# Nanobody substitutions at the surface of a DsbD domain

The binder covers a surface of loops and strands that mixes prolines and other nonpolar side chains with charged ones. This surface belongs to the target, a thiol:disulfide interchange protein DsbD N-terminal domain-containing protein from Bacteroidota.

Target sequence: MEKHCAMKDMRTIALALSLFAGLPLSAQLNPVSWTFESRALGEGEYELVMTADLDPGWNIYSQYLESDDGPVRTSFYFELPDGVELLGKTSEEGHRKEGYDSLFDMNVVKFSGRVVFRQRVKAPAGGHIQGAVEYMTCDDERCLPPREVPFSIALQ

Starting nanobody (VHH): EVQLVESGGGLVQPGGSLRLSCAASGFTVDEYAMSWVRQAPGKGLEWVSYISGIGGTTNYADSVKGRFTISRDNSKNTLYLQMNSLRAEDTASYYCARDTDDPDEGLVWGQGTLVTVSS

Co-folded model of the target and the binder:
Amino acid sequence: MEKHCAMKDMRTIALALSLFAGLPLSAQLNPVSWTFESRALGEGEYELVMTADLDPGWNIYSQYLESDDGPVRTSFYFELPDGVELLGKTSEEGHRKEGYDSLFDMNVVKFSGRVVFRQRVKAPAGGHIQGAVEYMTCDDERCLPPREVPFSIALQ
Amino acid sequence: EVQLVESGGGLVQPGGSLRLSCAASGFTVDEYAMSWVRQAPGKGLEWVSYISGIGGTTNYADSVKGRFTISRDNSKNTLYLQMNSLRAEDTASYYCARDTDDPDEGLVWGQGTLVTVSS
Repeated sequence: MEKHCAMKDMRTIALALSLFAGLPLSAQLNPVSWTFESRALGEGEYELVMTADLDPGWNIYSQYLESDDGPVRTSFYFELPDGVELLGKTSEEGHRKEGYDSLFDMNVVKFSGRVVFRQRVKAPAGGHIQGAVEYMTCDDERCLPPREVPFSIALQ
Repeated sequence: EVQLVESGGGLVQPGGSLRLSCAASGFTVDEYAMSWVRQAPGKGLEWVSYISGIGGTTNYADSVKGRFTISRDNSKNTLYLQMNSLRAEDTASYYCARDTDDPDEGLVWGQGTLVTVSS
């Protein structure tokens, strides 16, 4: 928090002490960036496009893992008020790896680099689709705490 | 202001049990996804357990499955970690962490509570 240095009493800003009193540097990692957009398909249908960009070495897990005993899978929650309906399942496209994962001692499906999730919906024009994405990211040695973050996708 | 205060750590024998508490203020514990994370002396952070905000589903690191249970009590606005069958390798500072509304922000962290498992 860069504002801490500007907002605090000058006597309490004793050289980065507050910077070193916090958690280790790994607690500040945020290797997954999301973008959310839509495109109109006509006739009241839209394609929601949810894109994760991962820093090198980091992975995110498929929505369609066989077991809940492994990593936290990627999951999308969509709010469905009157007039909003999901059409089919959410697709996954990206650099897919399937195999044994030693952090979870099981076979998993995961993605690196960029992964694009697409969901068709039927919805009234001009609104937003509210929801949240839940996900976990790990490198070869460790997992960061899972995230559950909201989104609002404008319908074009 | 959002605050997380962990308590319940201490010295315990191998095979023993402890319950950690994370008292939350400035939000309700079912409002956001929350995790327990630990740091053993001289080691990096290790995620331990997670409870989702939506649905209240739980997940565990492989190293603690079957021994640890995450839960929350909305009436006390508190997150818990029940730790059973403790082992020496569970020795660590334990932190609770709350998710945020912005995927580009890091988590909100508590100050930690020390658990030492030793004979």

All structures and outcomes here are computed predictions, so real binding may differ. Residues are numbered sequentially along each chain, without an antibody numbering scheme. Each step is compared with the template, the best design so far.

## Step 1: p.Ser52Phe

Problem: What happens when Ser52, in the binder's CDR2 loop, becomes phenylalanine?

Solution: The variant underperforms badly in silico. Serine only grazes target Glu134 and Glu148, and with phenylalanine the binder cannot be placed reliably. A bulky ring probably fits poorly beside these carboxylates.

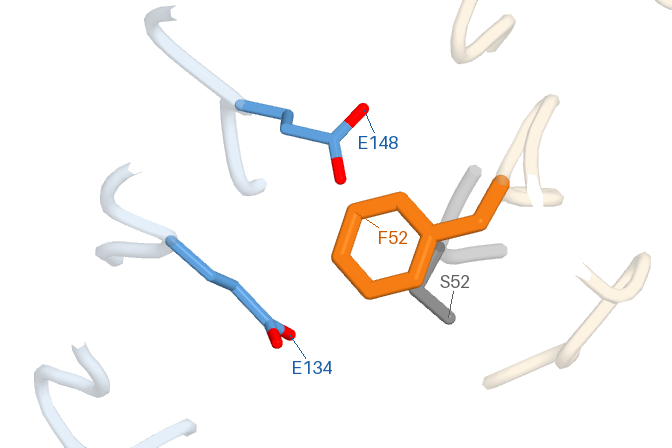
The p.Ser52Phe site, with the old side chain gray, the new one orange, and target Glu134 and Glu148 blue. In every panel, a dashed line is a polar contact in that particular model; the text goes by what most predictions agree on, which may be fewer bonds.

## Step 2: p.Asp101Ile

Problem: How does isoleucine fare in place of CDR3 Asp101?

Solution: It roughly ties with the template, which stays. Aspartate skims target Pro150, whereas isoleucine rests against it, but this nonpolar contact brings no evident gain.

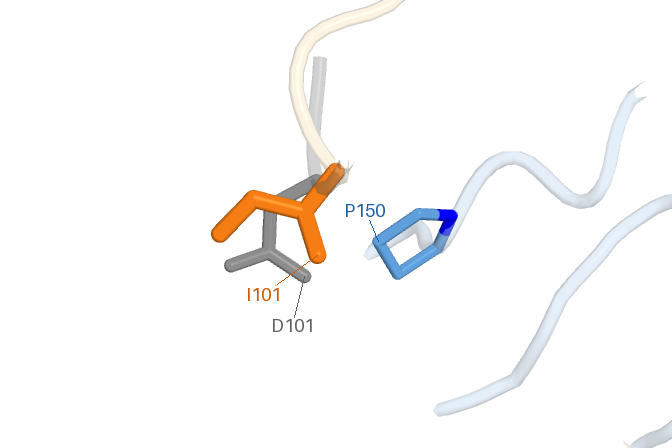
The p.Asp101Ile substitution beside target Pro150.

## Step 3: p.Ser52Arg

Problem: What does arginine do at CDR2 position 52?

Solution: It is far inferior by the score. Serine's light contact with target Glu134 and Glu148 gives way to an uncertain binding mode, despite the complementary charge. Since phenylalanine also fails, size is the likely obstacle.

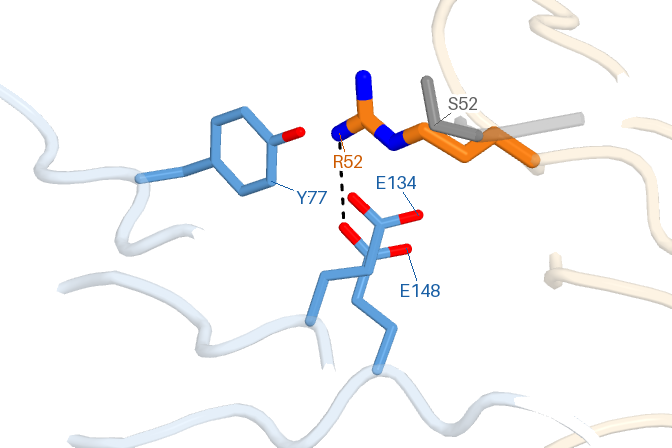
The p.Ser52Arg substitution with target Tyr77, Glu134 and Glu148.

## Step 4: p.Asp104Gln

Problem: What follows when CDR3 Asp104 becomes neutral glutamine?

Solution: Performance in silico is about unchanged, and the template stays. Glutamine keeps the backbone hydrogen bond to target Asn30 and adds a bond to the backbone of target Trp34, while binder Trp47 gains contact with target Leu144. The added contacts do not explain the flat result.

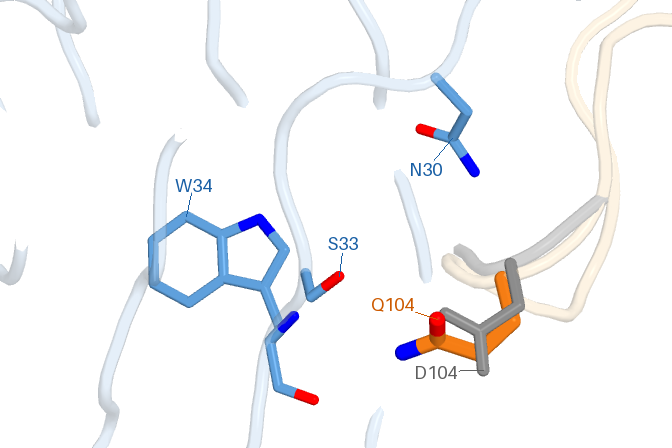
The p.Asp104Gln substitution with target Asn30, Ser33 and Trp34.

## Step 5: p.Ser35Asp, p.Tyr50Gly and p.Asp104Ser

Problem: How do these substitutions, one in each CDR, fare together?

Solution: They underperform severely in silico, yielding no dependable complex. In the template, Tyr50 lies against target Val72, Glu134 and Pro146 and hydrogen-bonds to that glutamate. Losing its ring could be costly, though the three effects cannot be separated.

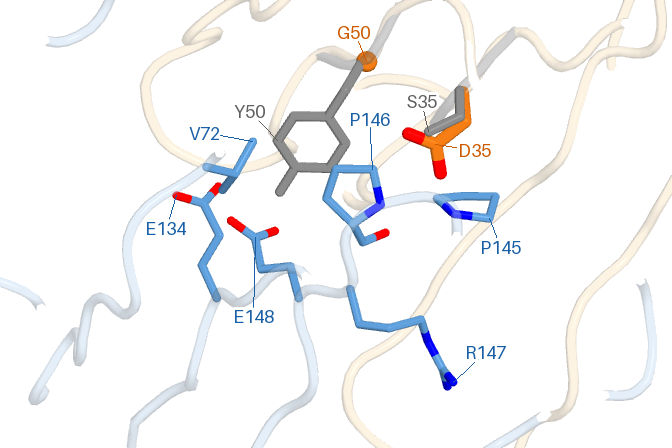
The p.Tyr50Gly and p.Ser35Asp substitutions overlaid on the template's pose, near target Val72, Glu134, Pro145 and Pro146.

## Step 6: p.Tyr50Gln

Problem: What if CDR2 Tyr50 alone changes, to glutamine?

Solution: By the score, the variant is far inferior. Tyrosine's contacts with target Val72, Glu134 and Pro146 give way to an unreliable placement. Glutamine can still form hydrogen bonds, so the broad aromatic ring probably matters.

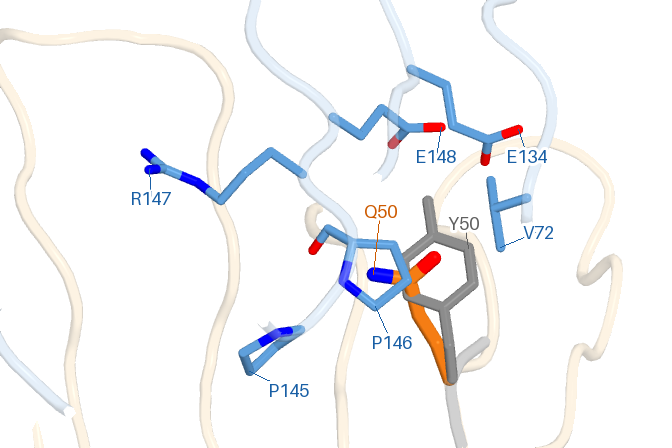
The p.Tyr50Gln substitution overlaid on the template's pose, near target Val72, Glu134 and Pro146.

## Step 7: p.Leu107Tyr

Problem: How does tyrosine compare with leucine at CDR3 position 107?

Solution: Tyrosine underperforms by a wide margin in silico. Leucine nestles against target Pro145 and Arg147, whereas the variant has no trustworthy docking arrangement. Either the larger ring or its polar hydroxyl could be responsible.

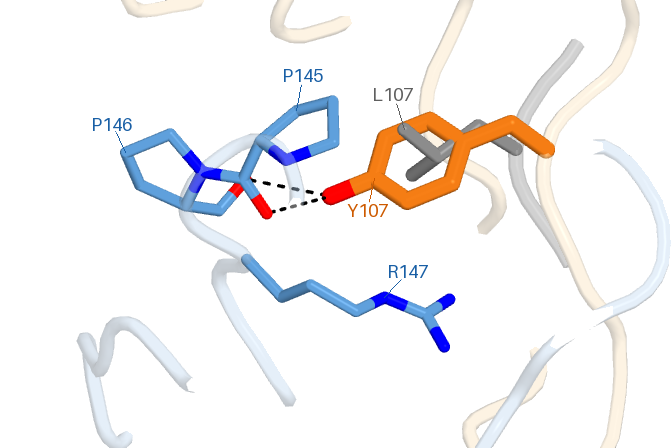
The p.Leu107Tyr substitution with target Pro145, Pro146 and Arg147.

## Step 8: p.Gly53Lys, p.Gly56Asp and p.Leu107Asp

Problem: What comes of adding two charged residues to CDR2 and one to CDR3?

Solution: The result is greatly inferior by the score, and its binding mode is unresolved. In the template, Gly53 bonds through its backbone to target Glu148, Gly56 has no consistent partner, and Leu107 covers target Pro145 and Arg147. Burying charge against that proline may be costly, but no substitution is isolated.

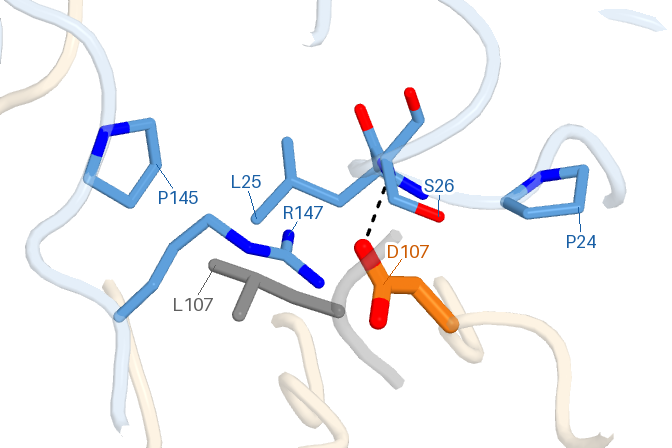
The p.Leu107Asp substitution with target Pro24, Leu25, Ser26, Pro145 and Arg147.

## Step 9: p.Ser35Tyr

Problem: What happens when CDR1 Ser35 grows into tyrosine?

Solution: The score is about level, so serine stays. Serine brushes target Pro145 and Pro146; tyrosine leans on the first and hydrogen-bonds to the backbone of the second. The binder shifts, bringing its Thr57 to target Glu134 and its Asn59 to target Pro146. Meanwhile binder Ala33, Trp47 and Lys65 lose contacts with target Glu148, Met136 and Asp69, respectively. Gains and losses plausibly cancel.

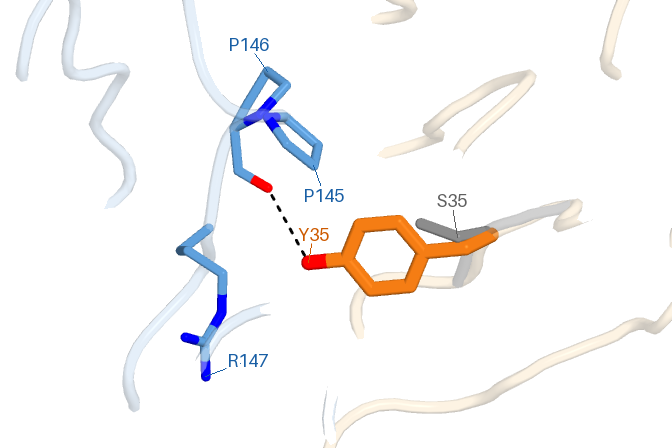
The p.Ser35Tyr substitution near target Pro145, Pro146 and Arg147, with the old binder overlaid on the new pose.

## Step 10: p.Asn59Ile

Problem: How does nonpolar isoleucine fare in place of CDR2 Asn59?

Solution: It underperforms in silico. Both residues contact target Val72, but the binder shifts with isoleucine. The branched side chain may fit awkwardly, although the contacts leave the cause unclear.

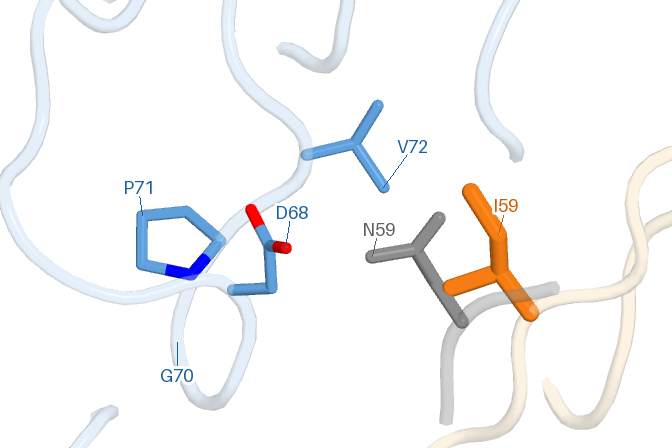
The p.Asn59Ile substitution with target Asp68, Gly70, Pro71 and Val72.

## Step 11: p.Ser35Asn, p.Tyr50His and p.Asp102Ser

Problem: What do these polar replacements across the three CDRs do?

Solution: They leave the design far inferior by the score, without a credible complex. Histidine may be too small to replace tyrosine against target Val72, Glu134 and Pro146. Changing binder Ser35, or Asp102 with its backbone bond to target Arg147, may also contribute.

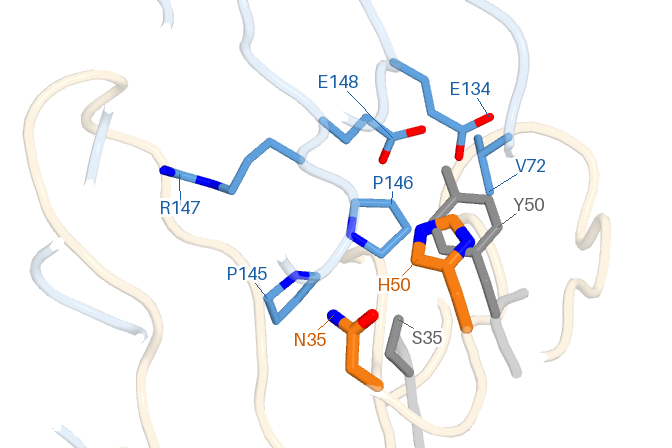
The p.Tyr50His and p.Ser35Asn substitutions near target Val72, Glu134, Pro145 and Pro146.

## Step 12: p.Ser35Ile, p.Pro103Met and p.Leu107Gln

Problem: How does this CDR1 substitution fare alongside two in CDR3?

Solution: In silico, the trio underperforms heavily, and its placement is uncertain. Template Pro103 contacts target Val149 and makes a backbone bond to target Asn30, while Leu107 covers target Pro145 and Arg147. A looser loop or lost nonpolar contact could explain the decline, but the blame cannot be assigned.

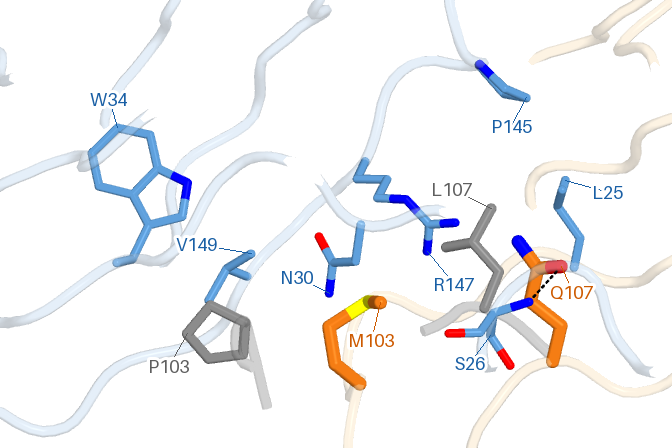
The p.Leu107Gln and p.Pro103Met substitutions near target Asn30, Pro145, Arg147 and Val149.

## Step 13: p.Ile54Gly, p.Asp99Gly and p.Pro103Thr

Problem: What results from these changes in CDR2 and CDR3?

Solution: The variant is much inferior by the score and lacks a reliable binding mode. The glycines remove Ile54's side-chain contacts with target Tyr77 and Glu148, and Asp99's salt bridge to target Arg147. Threonine replaces the proline beside target Val149. Any of these losses, or added flexibility, could be responsible.

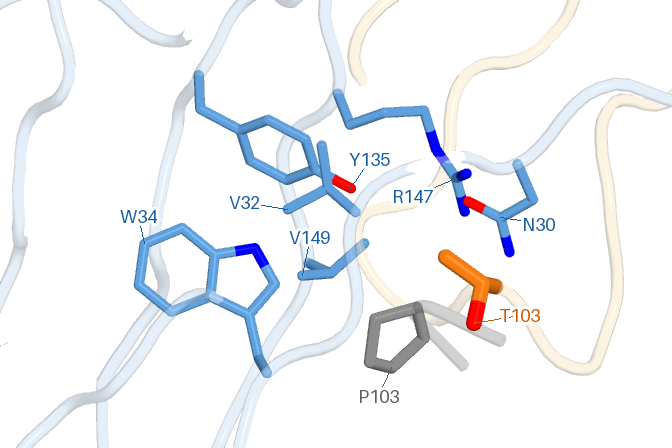
The p.Pro103Thr substitution overlaid on the template's pose, near target Asn30, Arg147 and Val149.

## Step 14: p.Gly53Ala

Problem: What does adding a methyl group at CDR2 position 53 do?

Solution: The variant outperforms the template in silico and replaces it. Alanine keeps glycine's backbone hydrogen bond to target Glu148, so contacts do not explain the gain. It may steady the loop by restricting backbone motion.

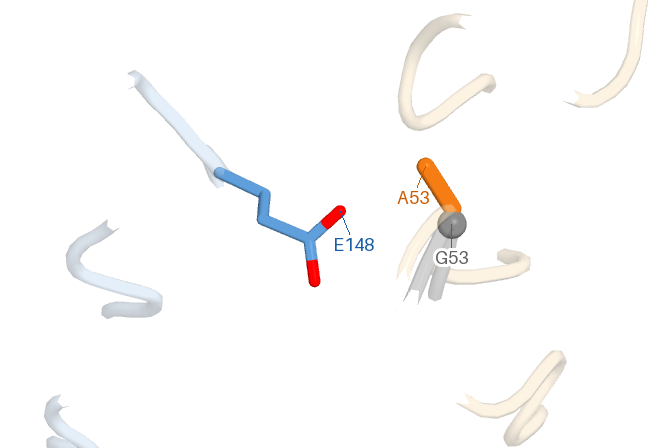
The p.Gly53Ala substitution beside target Glu148.

## Step 15: p.Tyr50His, p.Ser52Arg and p.Asp99Ile

Problem: How does the Ala53 template respond to these CDR2 and CDR3 substitutions?

Solution: The variant underperforms drastically in silico and cannot be docked with confidence. It gives up tyrosine against target Val72, Glu134 and Pro146, along with the salt bridge to target Arg147. The p.Ser52Arg substitution, damaging alone in step 3, might suffice to explain this.

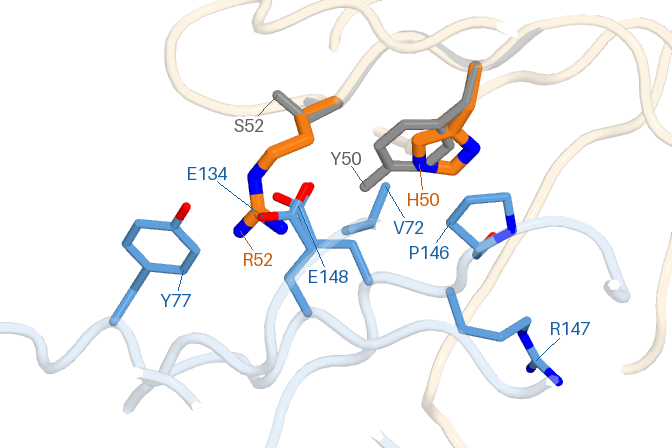
The p.Tyr50His and p.Ser52Arg substitutions overlaid on the template's pose, near target Val72, Glu134, Pro146 and Glu148.

## Step 16: p.Leu107Gln

Problem: What does glutamine do on its own at CDR3 position 107?

Solution: It is far inferior by the score. Leucine's fit against target Pro145 and Arg147 gives way to an uncertain complex. Glutamine is similar in size, which points to polarity as the cause.

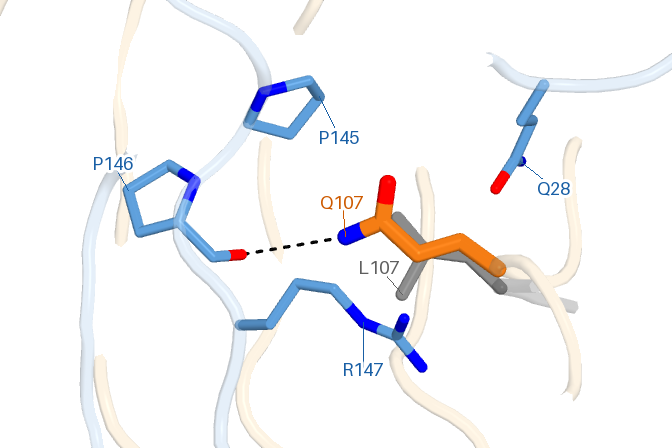
The p.Leu107Gln substitution with target Gln28, Pro145, Pro146 and Arg147.

## Step 17: p.Asp101Tyr

Problem: How does tyrosine fare in place of CDR3 Asp101?

Solution: It is superior by the score and joins Ala53 in the template. Where aspartate only skims target Pro150, tyrosine lies against both that proline and target Glu148. Binder Trp47 gains contact with target Phe104 and binder Tyr50 hydrogen-bonds to target Glu148, while binder Asp104 loses its backbone bond to target Asn30. Since isoleucine reaches Pro150 without benefit, the ring's wider reach or these neighbouring adjustments may explain the gain.

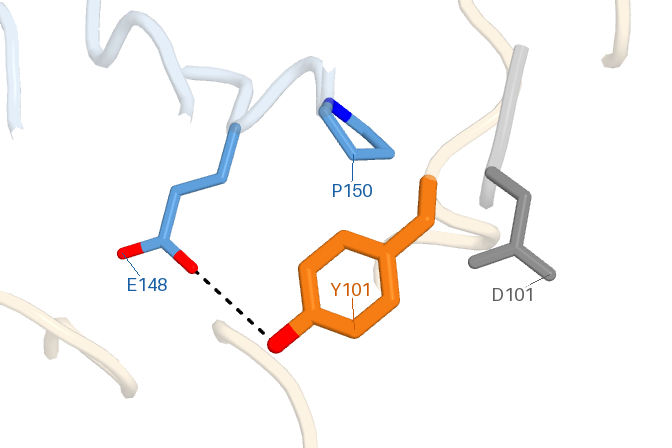
The p.Asp101Tyr substitution with target Glu148 and Pro150.

## Step 18: p.Gly55Lys, p.Tyr101Glu and p.Leu107Phe

Problem: What follows from lysine in CDR2 with glutamate and phenylalanine in CDR3?

Solution: The combination outperforms the template in silico, and all three are kept. Lys55 rests against target Tyr77, which glycine only grazes. Glu101 retains contact with target Pro150 but brings a like charge near target Glu148. Phe107 preserves leucine's contacts with target Pro145 and Arg147, suggesting that tyrosine's problem there is its hydroxyl, although the templates differ. No single substitution can take the credit.

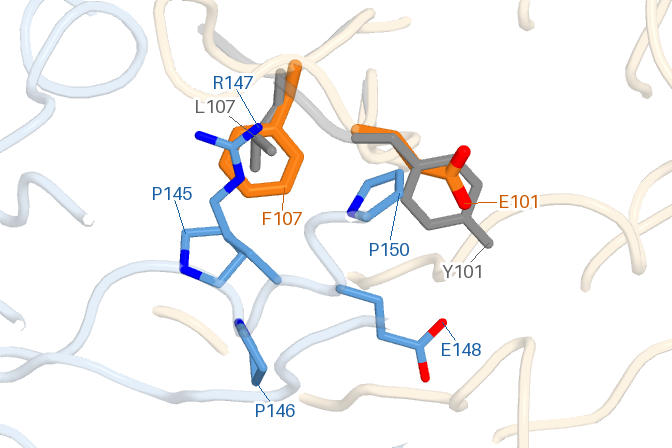
The p.Leu107Phe and p.Tyr101Glu substitutions near target Pro145, Arg147, Glu148 and Pro150.

## The resulting design

The best design overall comes from step 18 and carries p.Gly53Ala, p.Gly55Lys, p.Asp101Glu and p.Leu107Phe relative to the start. It is far superior to the starting nanobody by the score, and its interface is predicted with confidence.

Final sequence: EVQLVESGGGLVQPGGSLRLSCAASGFTVDEYAMSWVRQAPGKGLEWVSYISAIKGTTNYADSVKGRFTISRDNSKNTLYLQMNSLRAEDTASYYCARDTEDPDEGFVWGQGTLVTVSS

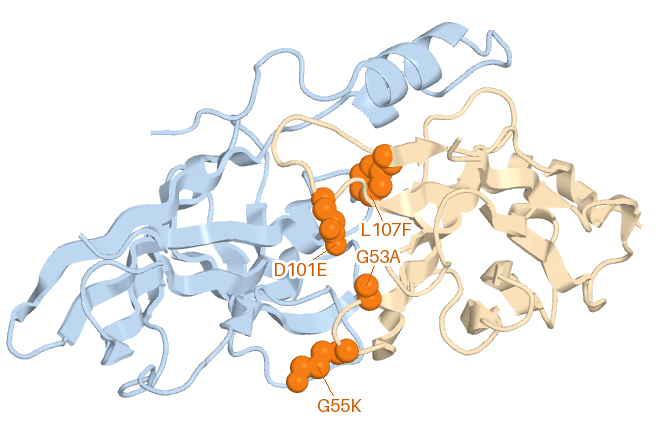
The whole final complex, with the target pale blue, the binder pale orange and side chains that differ from the start as orange spheres.

## What this target wants from a binder

The predictions favor a binder that surrounds the target stretch from Pro145 to Pro150. Binder Tyr50, Ser52 and the backbones of Ala53 and Ile54 hydrogen-bond to target Glu148. Target Arg147 forms a salt bridge with binder Asp99 and bonds to the backbones of binder Asp102 and Glu105. Framework Trp47 covers a nonpolar patch that includes target Phe104, Met136 and Pro145.

On the binder, single substitutions support tyrosine at 50, a small residue at 52 and alanine at 53. Position 107 appears to need a nonpolar side chain, either leucine or phenylalanine. Position 101 accepts varied chemistry, with tyrosine helping on its own, while Glu101, Lys55 and Phe107 are supported only as a set. Ile54, Asp99 and Pro103 seem worth keeping, though they are changed only in combinations.

The predictions disfavor bulk at 52, loss of the tyrosine at 50, polar groups at 107 and, less severely, isoleucine at 59. They favor preserving this core over simply adding contacts, which brings no clear gain at 35 or 104.